Client: The target is a ribosomal L7Ae/L30e/S12e/Gadd45 family protein from a Lachnospiraceae bacterium: MNNRFYSLLGICQKSGNLVSGETGVLDSLRHQKAHLVLVSRDASDRTKRLFQNKCNFSQARLILYGEKDAMGKAIGHTPRSSVAVTDKGLADALYKIANEQENGRADR

The starting binder is a nanobody, numbered sequentially along its chain: QVQLVESGGGLVQPRGSLRLSCAASGFTLGIILMSWYRQAPGKEREMVSTILRNNGGTNYSDSVKGRFTISRDNAKNTVYLHMNSLKPEDTAVYYCNAFTYRGDPWGQGTQVTVSS

Computed backbone of the complex, before any changes:
């Protein structure tokens, strides 16, 4: 069973609805384009605190999800600790999928 | 659960136009977005355009921007790809795809050939 979260994240990238990397994500937050910020669970504490703080002052949701290597692979790049999704519908769908995965993690 | 049927492919001359259709049936309320992909001989399948079900937002690959337009008719559950200013490099099998919460079905594909 493929990971639907990473599959949809790849579609966000290919459709031009995703930015990656610290500078790109911060810019998307500053311009109020970001609707969801993803930070990998293996990101540094500095990176996690940075985006927790920035998202507290924006309308974008923040989730911790996955690892740098998997996130980079999903979007066709080198490892990425942070990305932002810039379309609300896609952001909402990703958030719903992530929540469903957490609720259904009875067997890994 | 969702079935997709493409139509409208064919042979056209360079700088010509063509309209592809993708009719969706089955459980279409679960669709998050619909896409057109294409695959040329010897190349990997690539995304061409997307349209979101919720707000109709569209996006295009750089190679087709300004020449192709994706649109939808919600009453018919149909998505269109209007292709203008066609080039030989647009020659490919074009596939419709629906991304849903449960799966991402593909259509059978329709061949577009732009003569050189």
């Amino acid at each position: 069973m493929n990971n639907r979260f990473y599959s949809l994240l790849g579609i966000c990238q290919k459709s031009g609805n995703l930015v990656s990397g610290e500078t790109g994500v911060l810019d998307s937050l500053r311009h109020q384009k970001a609707h969801l910020v993803l930070v990998s669970r293996d990101a540094s504490d500095r990176t996690k605190r940075l985006f927790q703080n920035k998202c507290n002052f924006s309308q974008a949701r923040l989730i911790l999800y996955g690892e740098k290597d998997a996130m980079g692979k999903a979007i066709g790049h080198t490892p990425r600790s942070s990305v932002a999704v810039t379309d609300k519908g896609l952001a909402d769908a990703l958030y719903k999928i992530a929540n469903e995965q957490e609720n259904g993690r009875a067997d890994r | 659960q969702v079935q997709l049927v493409e139509s409208g492919g064919g042979l056209v001359q360079p700088r010509g136009s063509l309209r592809l259709s993708c009719a969706a049936s089955g459980f279409t309320l679960g669709i998050i977005l619909m896409s057109w992909y294409r695959q040329a001989p010897g190349k990997e399948r690539e995304m061409v355009s997307t349209i979101l079900r919720n707000n109709g937002g569209t996006n295009y690959s750089d190679s087709v921007k300004g020449r192709f337009t994706i649109s939808r008719d919600n009453a018919k559950n149909t998505v269109y790809l209007h292709m203008n200013s066609l080039k030989p490099e647009d020659t490919a099998v074009y596939y419709c795809n629906a991304f849903t919460y449960r799966g991402d079905p593909w259509g059978q594909g329709t061949q577009v050939t732009v003569s050189s």

Where do they meet?

Consultant: On a mostly helical surface. Target R4, S7, L8, I11, K14 and S15 form one stretch, and G89, L90, A93, K96 and I97 another, with N17 and D87 in loops. The binder uses its three CDR loops and framework M47. All structures and binding outcomes here are computed, not measured.

Client: In the first trial, binder L52 in CDR2 rests on target L90, and F99 in CDR3 on target R4, S7, L8 and I11. L52→D with F99→H: keep or toss?

Consultant: Toss; predicted binding is far worse, with no reliable pose. Both substitutions put polar groups against hydrophobic surface, so either could be responsible.

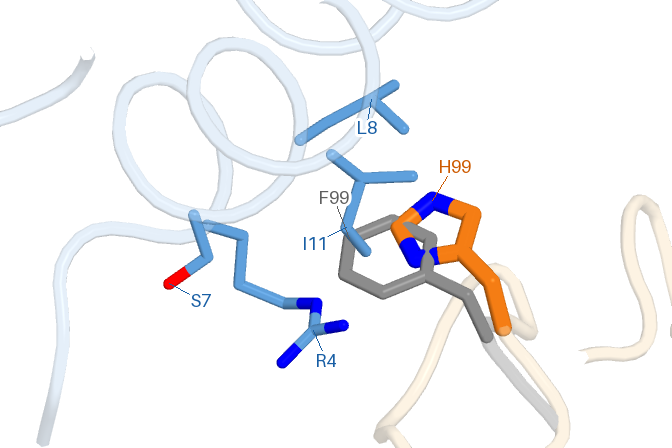
F99→H laid onto the earlier pose by target R4, S7, L8 and I11, with the old side chain gray, the new orange and target residues blue. In every panel, a dashed line is a polar contact in that particular model; the text follows the consensus of the predictions, so the two can differ.

Client: In CDR2, N54 grazes target G89, and G57 has no steady contact. Is N54→S with G57→H expected to enhance or reduce affinity?

Consultant: Expected to enhance it, making this the current lead. S54 still grazes G89, while H57 packs against and hydrogen-bonds to target D87, though binder M47 leaves target I11. The new bond plausibly helps, but the substitutions aren't tested separately.

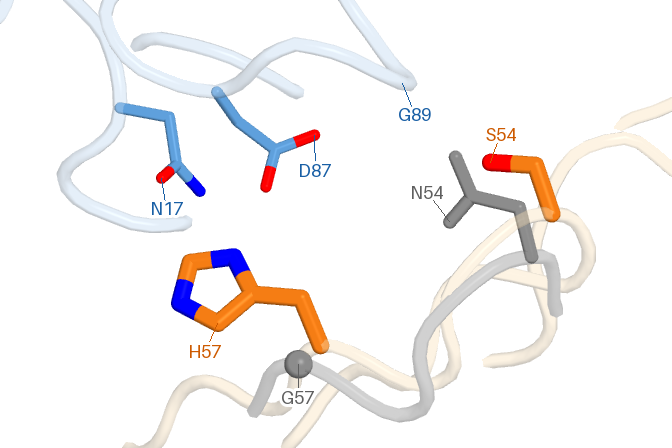
G57→H and N54→S with target N17, D87 and G89.

Client: N59 in CDR2 lies against target S15. What's your best estimate for N59→F?

Consultant: It strengthens binding, by this estimate, and is carried forward. F59 keeps S15 and reaches target N17 and D87, so the broad ring probably covers surface that asparagine leaves open.

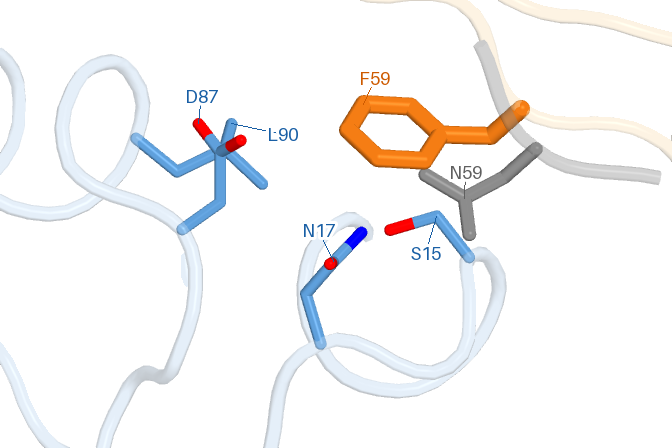
N59→F with target S15, N17, D87 and L90.

Client: If F99→Q replaced the ring lying on target R4, S7, L8 and I11, would the complex be more or less stable?

Consultant: Much less stable in the prediction, with no dependable pose. A flexible, polar amide is probably poor cover for L8 and I11.

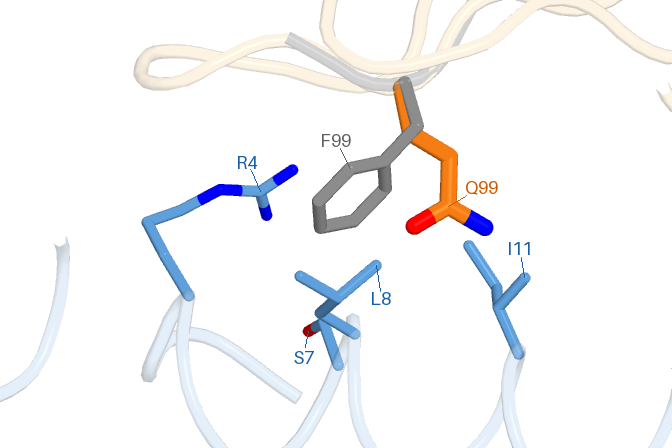
F99→Q laid onto the earlier pose by target R4, S7, L8 and I11.

Client: Y101 in CDR3 packs against target K96 and I97. Say we engineer in Y101→H. Gain, loss or no real change?

Consultant: No real change is predicted, so Y101 stays. H101 only brushes target R4 and E100, suggesting that the tyrosine's packing is dispensable.

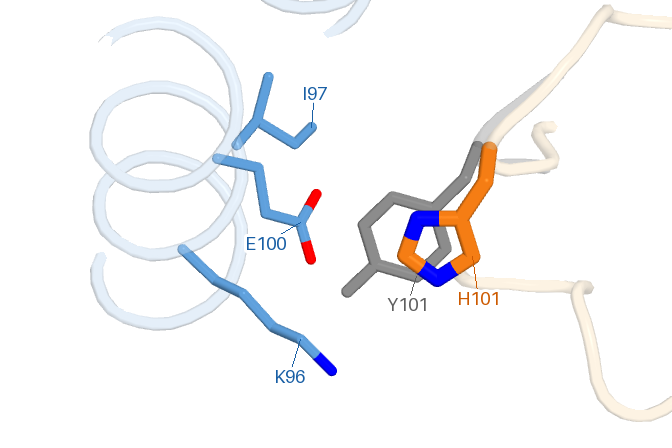
Y101→H with target K96, I97 and E100.

Client: I32 in CDR1 brushes target A93 and I97, and Y101 lies on K96 and I97. Binder R102 grazes target R4, which G103's backbone hydrogen-bonds. What are I32→A, Y101→F, R102→H and G103→A together likely to do?

Consultant: Likely diminish binding greatly; no convincing pose emerges. Shortening I32 or restricting the backbone at G103 might matter, but no substitution can be singled out.

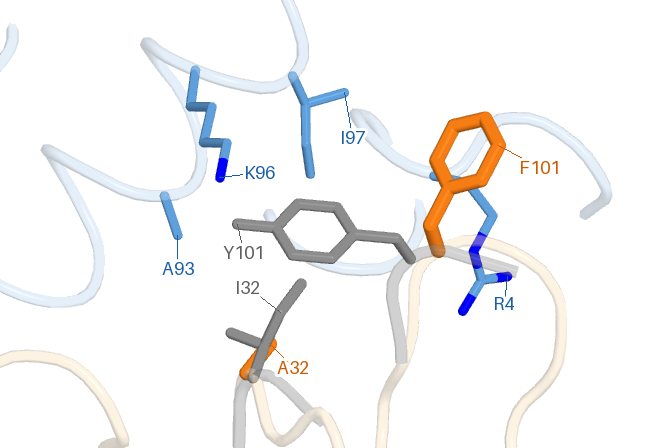
Y101→F and I32→A laid onto the earlier pose by target R4, A93, K96 and I97.

Client: L52 sits on target G89 and L90, and Y101 on K96 and I97. Keep or toss L52→W with Y101→Q?

Consultant: Toss; modelled binding worsens sharply, leaving no trustworthy pose. Since position 101 tolerates polar histidine, I suspect tryptophan's bulk at 52, though glutamine isn't cleared.

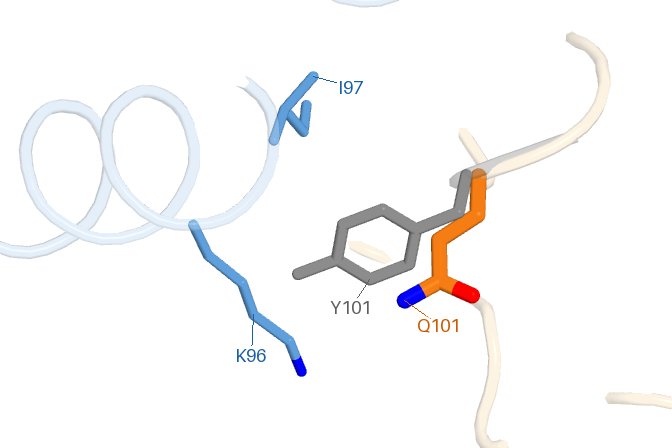
Y101→Q laid onto the earlier pose by target K96 and I97.

Client: With F99 on the target's R4 to I11 stretch and Y101 on K96 and I97, would F99→Q plus Y101→W enhance or reduce affinity?

Consultant: A large reduction is expected, again without a reliable pose. F99→Q does that alone, so we learn only that tryptophan doesn't rescue it.

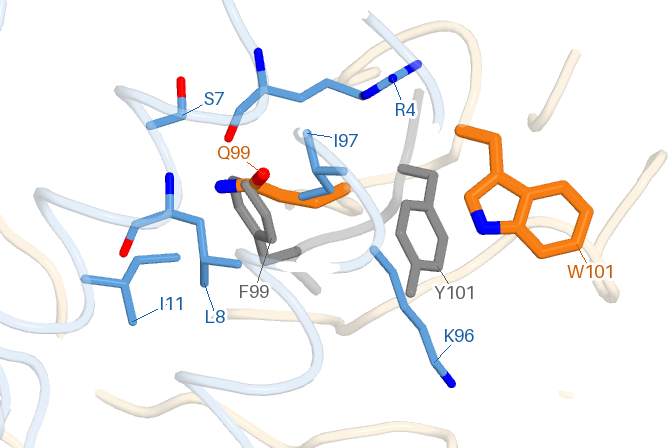
F99→Q and Y101→W with target R4, S7, L8, I11, K96 and I97.

Client: Could you estimate whether F99→L, at that same patch of target R4, S7, L8 and I11, strengthens, weakens or preserves binding?

Consultant: It weakens it greatly, by this estimate, and the pose is uncertain. Hydrophobicity alone seems insufficient; the patch probably needs phenylalanine's size and flat shape.

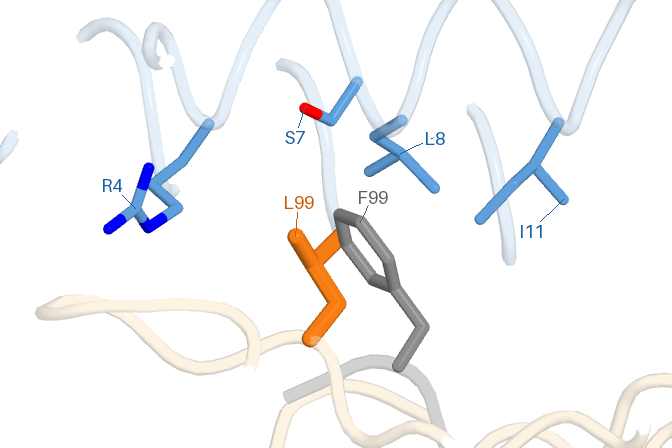
F99→L with target R4, S7, L8 and I11.

Client: G103 in CDR3 hydrogen-bonds to target R4 through its backbone. Would G103→H make the complex more or less stable?

Consultant: About equally stable, as modelled, so G103 stays. H103 keeps the bond, presumably because it needs no particular side chain. That also makes G103→A a less likely culprit earlier.

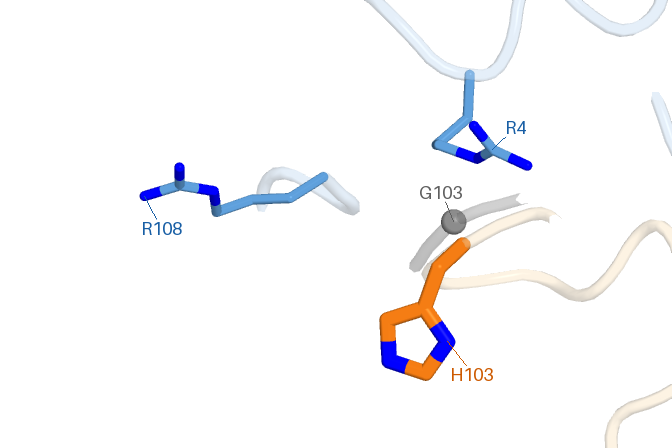
G103→H with target R4 and R108.

Client: N55 in CDR2 skims target D87 and G89, while Y101 packs on K96 and I97. Gain or loss from N55→V with Y101→L?

Consultant: A predicted gain, and both enter the current lead. V55 skims only G89, L101 packs on I97, and binder H57 regains packing against D87. Leucine may suit hydrophobic I97, or valine may help seat CDR2; the credit can't be divided.

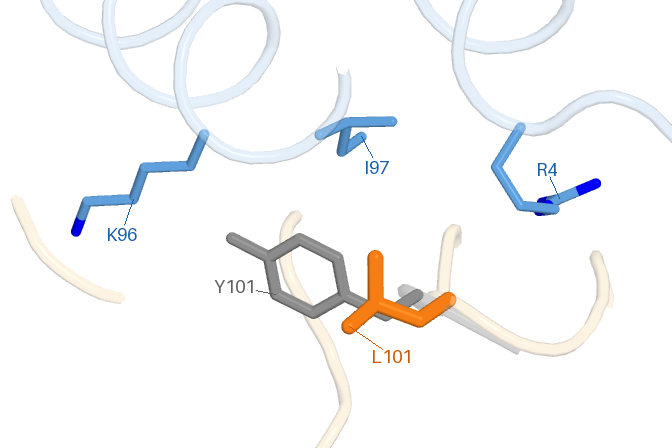
Y101→L with target R4, K96 and I97.

Client: L29 in CDR1 has no steady target contact, and L52 rests on G89 and L90. What's L29→G with L52→V likely to do?

Consultant: Likely diminish binding a great deal. G29 makes no steady contact and V52 keeps both partners, so the contacts don't explain it. Glycine might loosen CDR1, or valine fit less snugly.

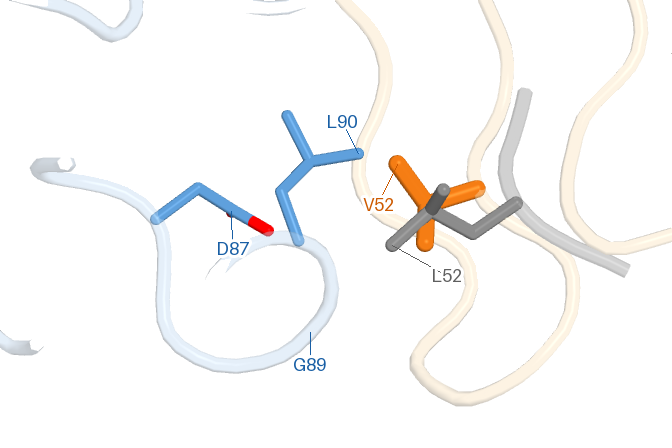
L52→V with target D87, G89 and L90.

Client: L33 in CDR1 packs on target I11, and L52 on G89 and L90. L33→A with L52→V: keep or toss?

Consultant: Toss; predicted binding is far worse. The pose shifts, with A33 just grazing I11 and V52 holding only L90. Binder I32 gains target A93 and S54 bonds to D87, but H57 trades D87 for N17, and M47 leaves S15. The new contacts apparently don't repay the lost packing.

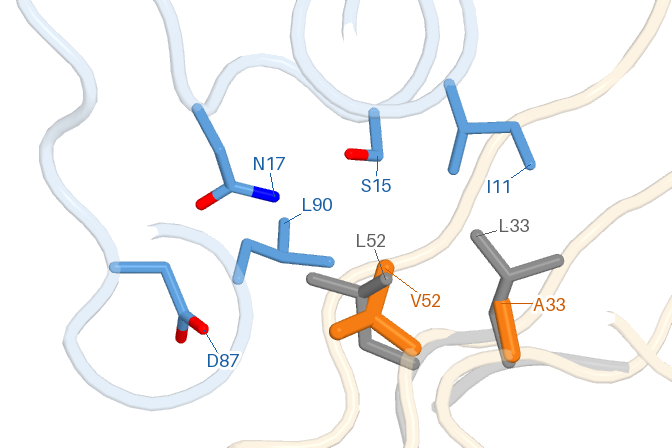
L52→V and L33→A, with the old binder laid onto the new pose, by target I11, S15, N17, D87 and L90.

Client: L29 has no steady partner, and V55 skims target G89. Is L29→G with V55→N expected to enhance or reduce affinity?

Consultant: Expected to reduce it. G29 stays out of contact, and N55 only brushes D87 and G89. Asparagine may pay for being near the interface without a hydrogen bond, but the contacts settle little.

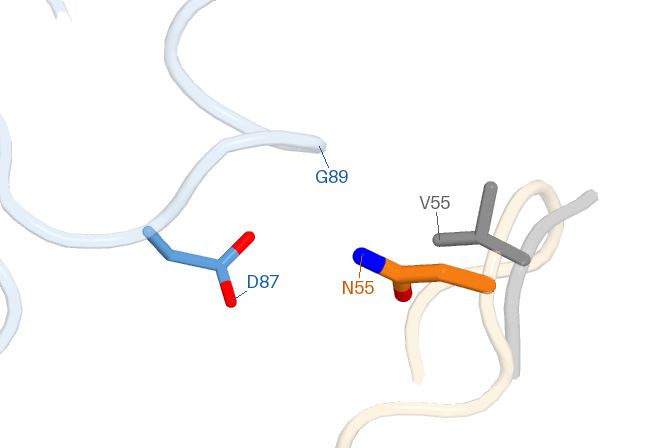
V55→N with target D87 and G89.

Client: R53 in CDR2 also lacks steady contact. What's your estimate for R53→W with V55→N, which replaces the valine by target G89?

Consultant: It weakens binding, by this estimate. W53 finds no steady partner, N55 brushes D87 and G89, and H57 loses its packing on D87. Both setbacks involving V55→N hint that this pose prefers valine, though neither isolates it.

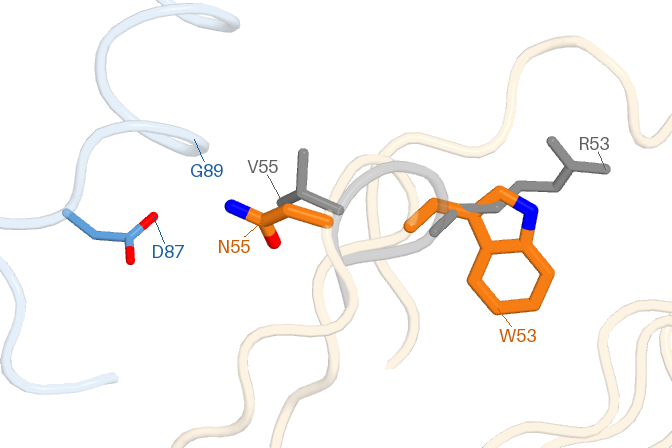
V55→N and R53→W with target D87 and G89.

Client: If L33→A alone shortened the side chain on target I11, would the complex be more or less stable?

Consultant: Far less stable, by prediction. A33 has no steady contact, so in this pose leucine's reach to I11 appears important.

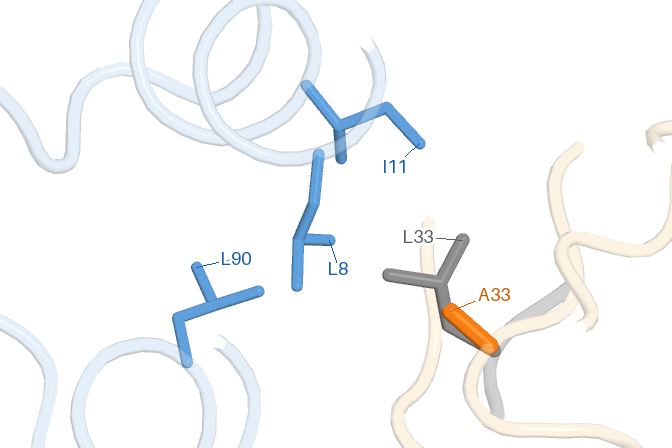
L33→A with target L8, I11 and L90.

Client: L33 lies on target I11, L52 on G89 and L90, R53 has no steady partner, and V55 skims G89. Say we combine L33→A, L52→V, R53→W and V55→N. Gain, loss or no real change?

Consultant: A predicted gain, and all four are kept. The pose shifts: A33 now packs on I11, V52 on L90, and I32 on L8 and A93. N55 packs on D87 and hydrogen-bonds to both it and N17, and S54 also bonds to D87. M47 leaves K14 and S15, H57 loses its D87 bond, and W53 still has no steady contact.

Each half of this set fares worse on its own. Plausibly, the smaller side chains at 33 and 52 let the binder reseat, bringing N55 to partners it otherwise can't bond with.

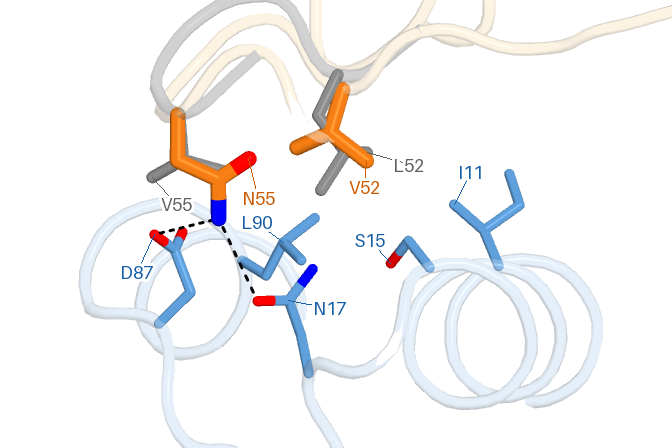
L52→V and V55→N, with the old binder laid onto the new pose, by target I11, S15, N17, D87 and L90.

Client: Which design is best overall?

Consultant: That one, with a confidently modelled interface and far better predicted binding than the start. It carries L33→A, L52→V, R53→W, N54→S, G57→H, N59→F and Y101→L, with position 55 back to asparagine.

Its sequence is: QVQLVESGGGLVQPRGSLRLSCAASGFTLGIIAMSWYRQAPGKEREMVSTIVWSNGHTFYSDSVKGRFTISRDNAKNTVYLHMNSLKPEDTAVYYCNAFTLRGDPWGQGTQVTVSS

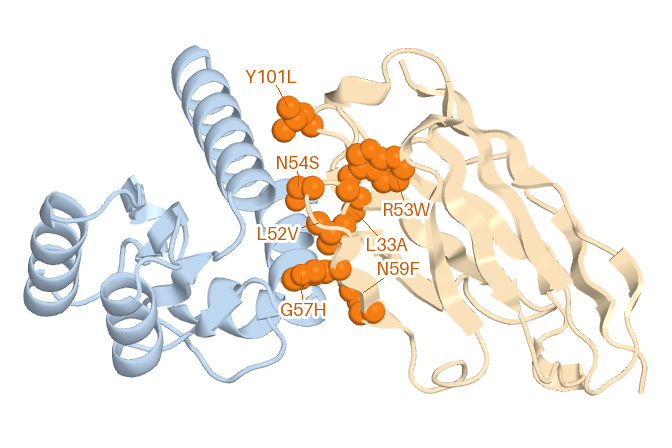
The whole final complex, target pale blue and binder pale orange, with side chains that differ from the start as orange spheres.

Client: So what does this target want from a binder?

Consultant: The predictions favor phenylalanine at binder 99, covering target R4, S7, L8 and I11, while the T100 backbone and a D104 salt bridge hold R4. They favor aliphatic side chains at 32, 33, 52 and 101 against target L8, I11, L90, A93 and I97, and an aromatic F59, which ends up over I11, K14 and S15.

The polar edge suits hydrogen-bonding side chains: binder S54 and N55 for target D87, N55 and H57 for N17, and H57 for the S15 backbone. Positions 101 and 103 tolerate some variation.

The predictions argue against replacing F99 and, less certainly, against charge or bulk at 52 and glycine at 29. They also disfavor shrinking 33 or 52 without the accompanying CDR2 substitutions, since the small residues seem to pay off only in a pose that lets N55 form its bonds.